The target is a thioredoxin-like fold domain-containing protein from a hydrothermal vent metagenome.

Target sequence: MRVNIQLILGKQTTQSQATQNIWQSTCDDMALSLQVASTENEDGQLLVETLALRTLPALVVDSRVIAVGHPDKISATKILQSLKEKN

Starting antibody Fv, numbered sequentially along each chain: VH: EVQLVESGGGLVQPGGSLRLSCAASGFIFDFYYIHWVRQAPGKGLEWVASIHPLFDKTSYADSVKGRFTISADTSKNTAYLQMNSLRAEDTAVYYCARDPYYYGDFQLKDGPNNYYWGQGTLVTVSS VL: DIQMTQSPSSLSASVGDRVTITCRASQSIGSYLAWYQQKPGKAPKLLIYSATSLQSGVPSRFSGSRSGTDFTLTISSLQPEDFATYYCQQSYRGTLTFGQGTKVEIK

All structures and binding changes described here were computed by a model that judges each variant's interface, and none was measured.

The first trial made the mutation VH F106S in CDR-H3. The phenylalanine had rested against the target's G69, H70 and P71 loop and the helix residue S75. The variant came out behind in the prediction, and the model could not place it reliably. A small polar serine probably left bare the surface that the ring had covered.

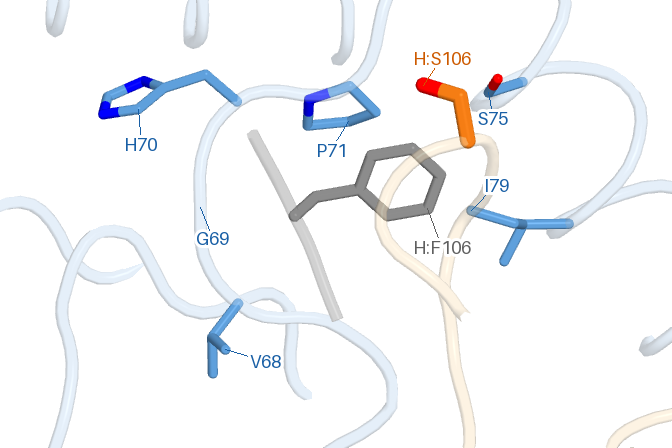
VH F106S overlaid on the parent's pose near target G69, H70, P71 and S75, with the old side chain gray, the new one orange and target residues blue. In every panel, a dashed line is a polar contact in that particular model; the text counts only contacts that most of the models share.

VH F31I altered a CDR-H1 residue that lay against the target's I66 and L83. It was predicted to weaken binding, and no dependable pose emerged. Isoleucine is hydrophobic too, but it is shorter and branches near the backbone, so it may not have reached this patch between strand and helix.

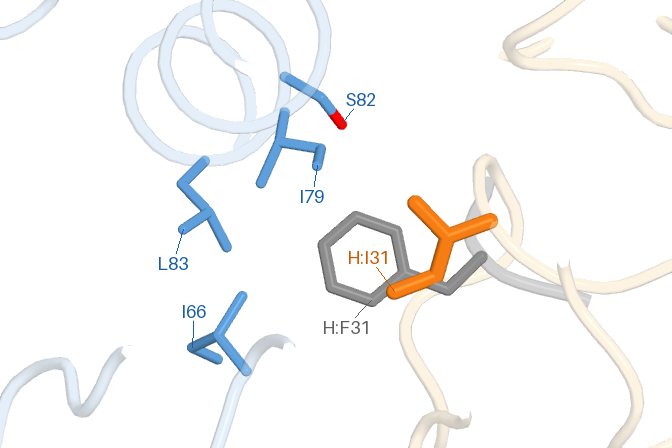
VH F31I overlaid on the parent's pose, with target I66, I79, S82 and L83.

The next trial combined VH L54D and D105Q. In CDR-H2, L54 had touched the target's K78 and I79, while D105 in CDR-H3 leaned on target H70 and shared a backbone hydrogen bond with it. The pair fell behind the parent in the prediction, with its binding mode uncertain. Putting a carboxylate beside the nonpolar I79 could have been costly, although the two mutations were not separated.

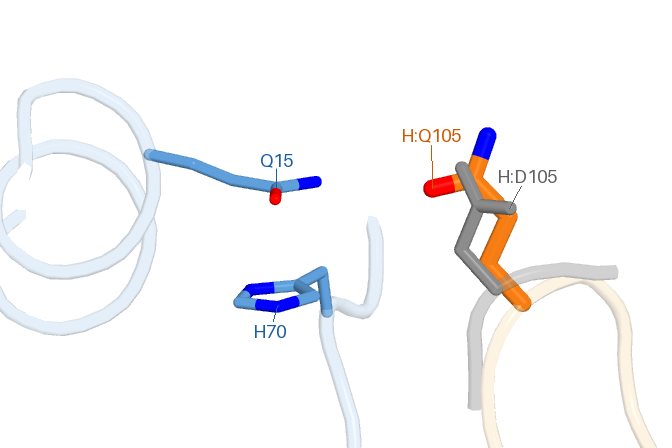
VH D105Q with target Q15 and H70.

VH L108T and D110P were tried together in CDR-H3, where the leucine contacted target I79 and the aspartate formed a salt bridge with target R64. Predicted binding weakened, and the model settled on no convincing complex. Threonine offers less nonpolar surface, and proline removes the charge while constraining the backbone, so either could have been responsible.

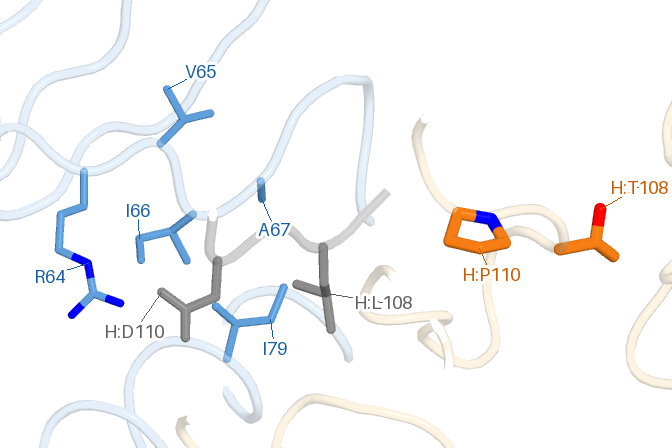
VH L108T and D110P overlaid on the parent's pose, with target R64, I66 and I79.

VH Y103S and K109Y followed, also in CDR-H3. Y103 had no persistent contact with the target, whereas K109 lay across the strand residues V65 and V68 and made a backbone hydrogen bond with target I66. This variant came out far ahead in the prediction and became the parent. Y109 kept the lysine's contacts and S103 remained off the target, while VH Q107 gained packing against target V68 and VH L108 against target I66. An aromatic ring plausibly suited the valines better than a charged chain, but the serine may also have helped by altering the loop.

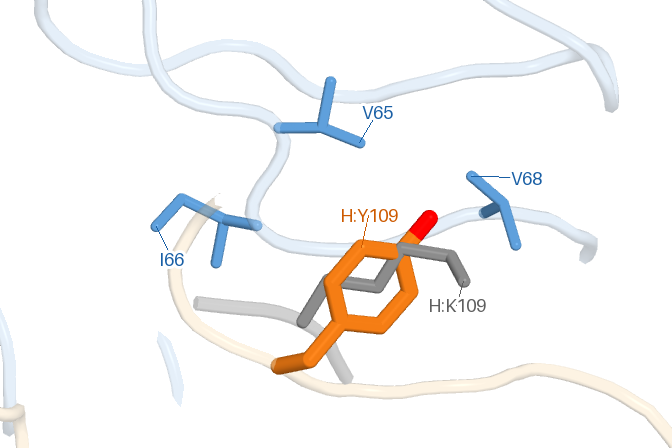
VH K109Y with target V65, I66 and V68.

In CDR-H1, VH D30F replaced an aspartate that had a hydrogen bond to target S82 and a salt bridge to target K86. The prediction put it behind the parent. The ring settled against the same residues without either polar interaction. VH L108 also lost touch with target I66, and a backbone hydrogen bond between VH G111 and target V65 disappeared. This polar part of the helix seemed to prefer a hydrogen-bonding partner to nonpolar bulk.

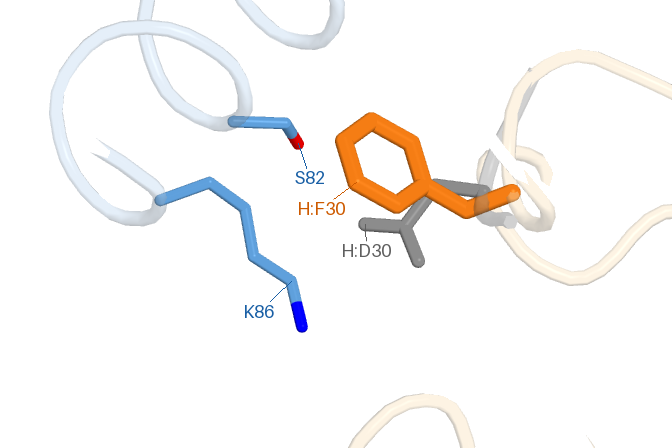
VH D30F with target S82 and K86.

Another trial paired VH F55W in CDR-H2 with D110N. F55 had sat against the target's S75 and K78, and D110 was the salt-bridge partner of target R64. Together they were predicted to weaken binding greatly. Tryptophan kept the phenylalanine's contacts, but asparagine only grazed R64, and again VH L108 parted from I66 and VH G111 lost its bond to V65. Neutralizing the aspartate may have loosened CDR-H3 along the strand, though the larger ring could share the blame.

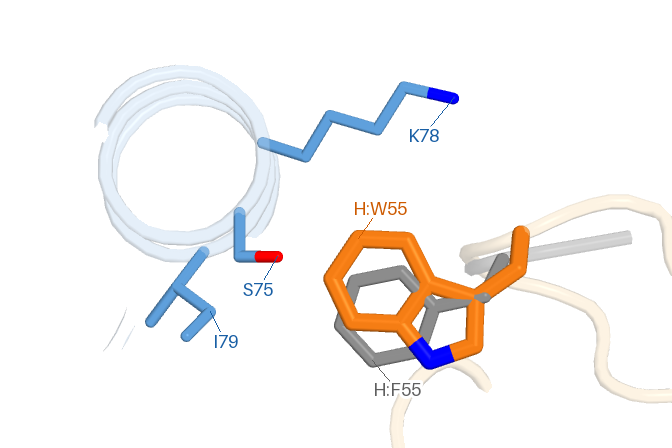
VH F55W with target S75, K78 and I79.

VH D30N returned to the aspartate that engaged the target's S82 and K86. It was predicted to strengthen binding and was carried forward. Asparagine retained the hydrogen bond to S82 without the salt bridge, and the backbone bond from VH G111 to target V65 was lost. Taken with D30F, this suggested that hydrogen bonding mattered more here than charge, although the contacts did not explain the gain itself.

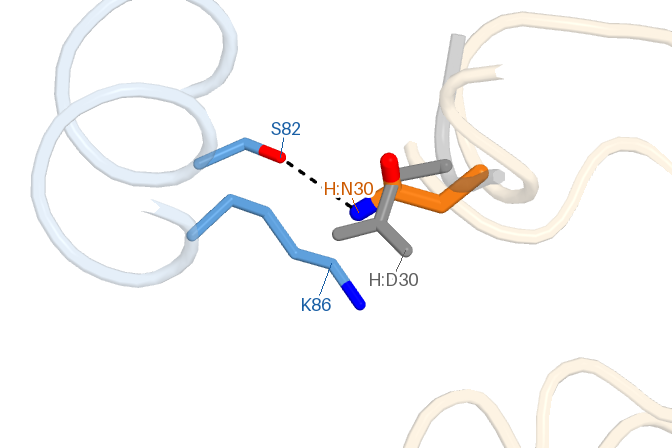
VH D30N with target S82 and K86.

VH D99A changed a residue at the base of CDR-H3 that had no steady contact with the target. The variant came out behind in the prediction. Alanine made no such contact either, so the interface offered no explanation. The aspartate may have helped to hold the loop in shape.

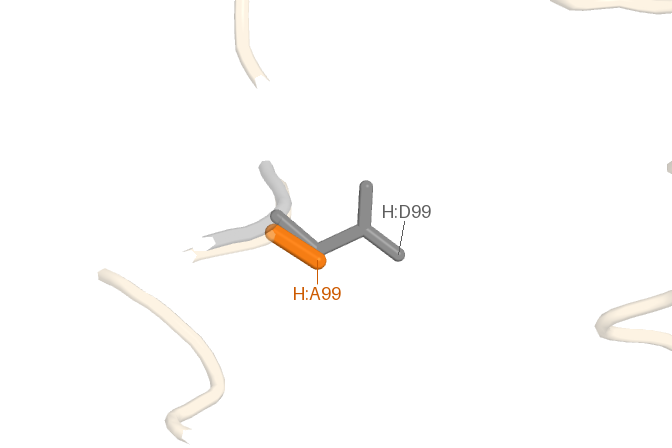
VH D99A, with no target residue near enough to be drawn.

VH P112E changed another CDR-H3 residue that stood clear of the target. The prediction placed it ahead, making it the new parent. Glutamate formed no lasting contact of its own, but the neighboring VH G111 regained its backbone hydrogen bond with target V65. Removing the proline's constraint may have let the loop lie more comfortably along the strand.

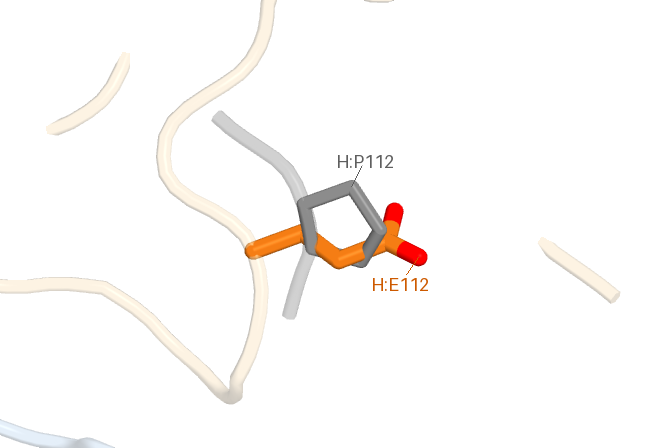
VH P112E, with no target residue near enough to be drawn.

VH D105T and G111W altered residues that both bound through their backbones, to target H70 and V65 respectively. The combination was predicted to weaken binding. T105 kept its backbone bond and added a hydrogen bond to the H70 main chain. W111 packed against target R64 and V65 but lost the glycine's bond, and VH F31 drew away from target S82. The new contacts may not have compensated for disturbed strand pairing, though neither mutation was tested alone.

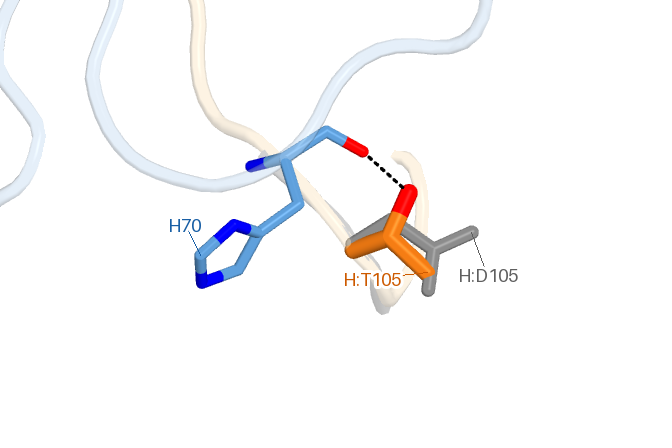
VH D105T with target H70.

Next came VH F55S and D110R, replacing the ring against target S75 and K78 and the acid paired with target R64. The variant fell far behind in the prediction and had no reliable pose. Serine would give up packing on the helix, and arginine would face a like charge, so both were plausible causes.

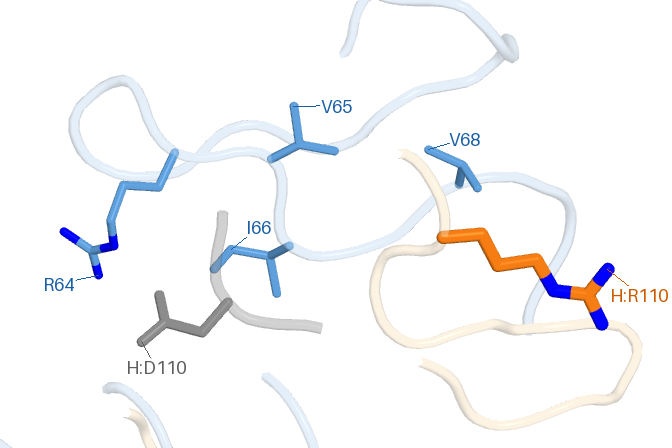
VH D110R overlaid on the parent's pose, with target R64, V65, I66 and V68.

VH F106I revisited the phenylalanine that covered the target's G69, H70, P71 and S75. Predicted binding weakened sharply. Isoleucine touched target A67 and P71 but left G69, H70 and S75, and a new contact between VH I28 and target K86 did not make up for it. Since serine had also fared poorly, the site appeared to need a broad, flat ring, with hydrophobicity alone insufficient.

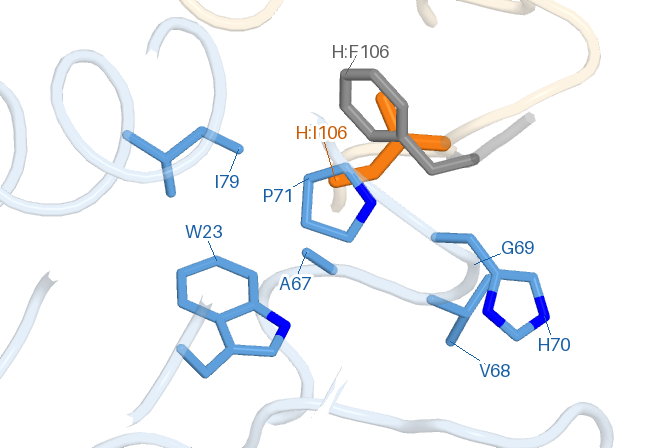
VH F106I with target A67, G69, H70 and P71.

VH Y109L exchanged the tyrosine that, in this parent, rested on target V65 and made a backbone hydrogen bond with target I66. It came out behind in the prediction. Leucine preserved both interactions and added packing against I66, while VH F31 lost contact with target I79. The contacts explained little of the difference, but a ring may have covered the strand's surface better.

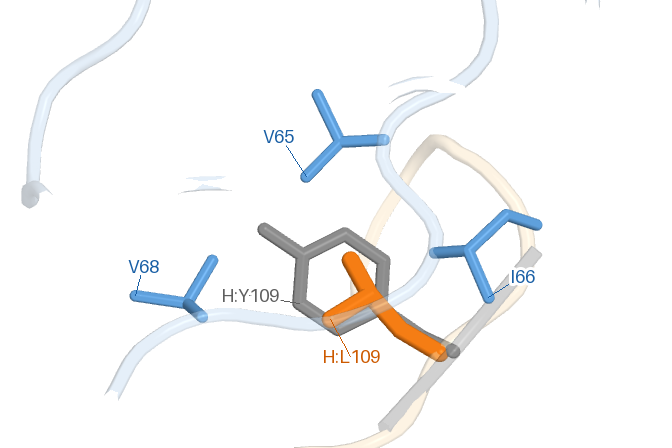
VH Y109L with target V65, I66 and V68.

VH F31Y and L108M were then combined. By now F31 touched the target's I66, I79, S82 and L83, and L108 shared I66 and I79 with it. The pair was predicted to weaken binding greatly, and the model found no pose it could trust. A hydroxyl in this largely nonpolar patch or a more flexible methionine could each have spoiled a close fit.

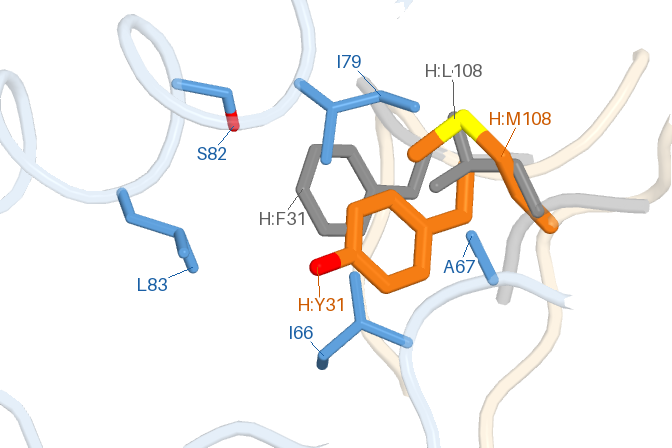
VH F31Y and L108M with target I66, I79, S82 and L83.

VH Y109P put proline in place of the tyrosine that packed on target V65 and paired with the backbone of target I66. The prediction left it far behind the parent, with no well-defined complex. Lysine, tyrosine and leucine had all maintained that backbone bond. Proline lacks an amide hydrogen and restricts the chain, so it probably disrupted the pairing.

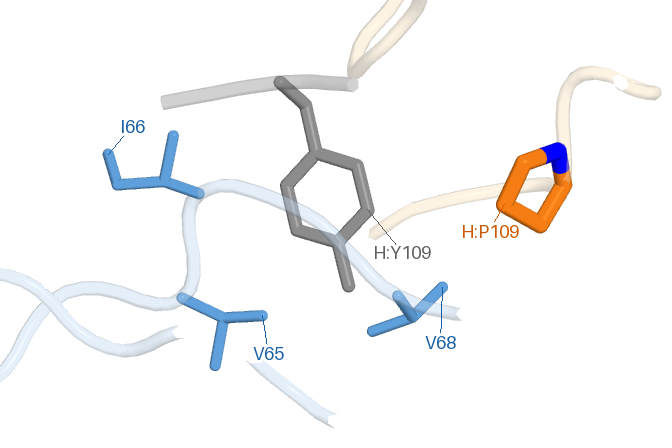
VH Y109P overlaid on the parent's pose, with target V65, I66 and V68.

The best design overall carried VH D30N, Y103S, K109Y and P112E, with VL unchanged. It came out far ahead of the starting antibody in the prediction, with a confidently modelled interface.

Final sequence: VH: EVQLVESGGGLVQPGGSLRLSCAASGFIFNFYYIHWVRQAPGKGLEWVASIHPLFDKTSYADSVKGRFTISADTSKNTAYLQMNSLRAEDTAVYYCARDPYYSGDFQLYDGENNYYWGQGTLVTVSS VL: DIQMTQSPSSLSASVGDRVTITCRASQSIGSYLAWYQQKPGKAPKLLIYSATSLQSGVPSRFSGSRSGTDFTLTISSLQPEDFATYYCQQSYRGTLTFGQGTKVEIK

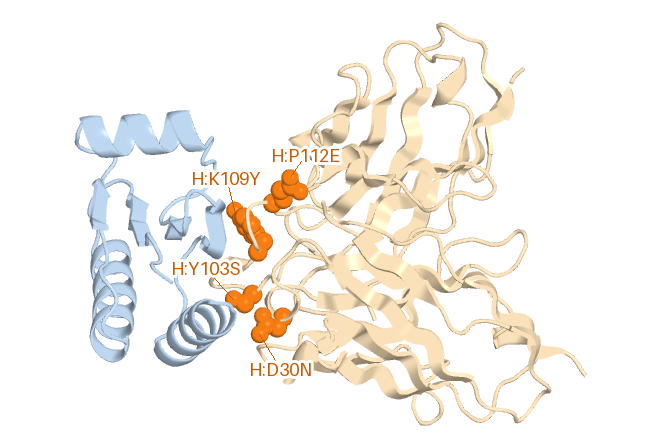
The final complex, with the target pale blue, the Fv pale orange and the side chains that differ from the start as orange spheres.

For this target, the predictions favor a CDR-H3 that runs along the exposed strand and adjoining loop, with the backbones of VH 105, 107, 109 and 111 bonding to target H70, V68, I66 and V65. They favor tyrosine at VH 109 over V65, phenylalanine at VH 106 against the G69 to P71 loop, and phenylalanine at VH 31 in the patch formed by I66, I79 and L83. At the edges, they prefer a neutral hydrogen-bonding residue at VH 30 for target S82. Off the interface, they favor aspartate at VH 99 and glutamate over proline at VH 112.

The predictions also support keeping VH L54, F55 and L108 against the target helix and VH D110 opposite target R64, though these were only changed in pairs. They disfavor proline within the strand-pairing segment, smaller side chains in place of the aromatic anchors and a bulky ring at VH 30, and they give reason to be wary of losing or reversing the charge that faces R64.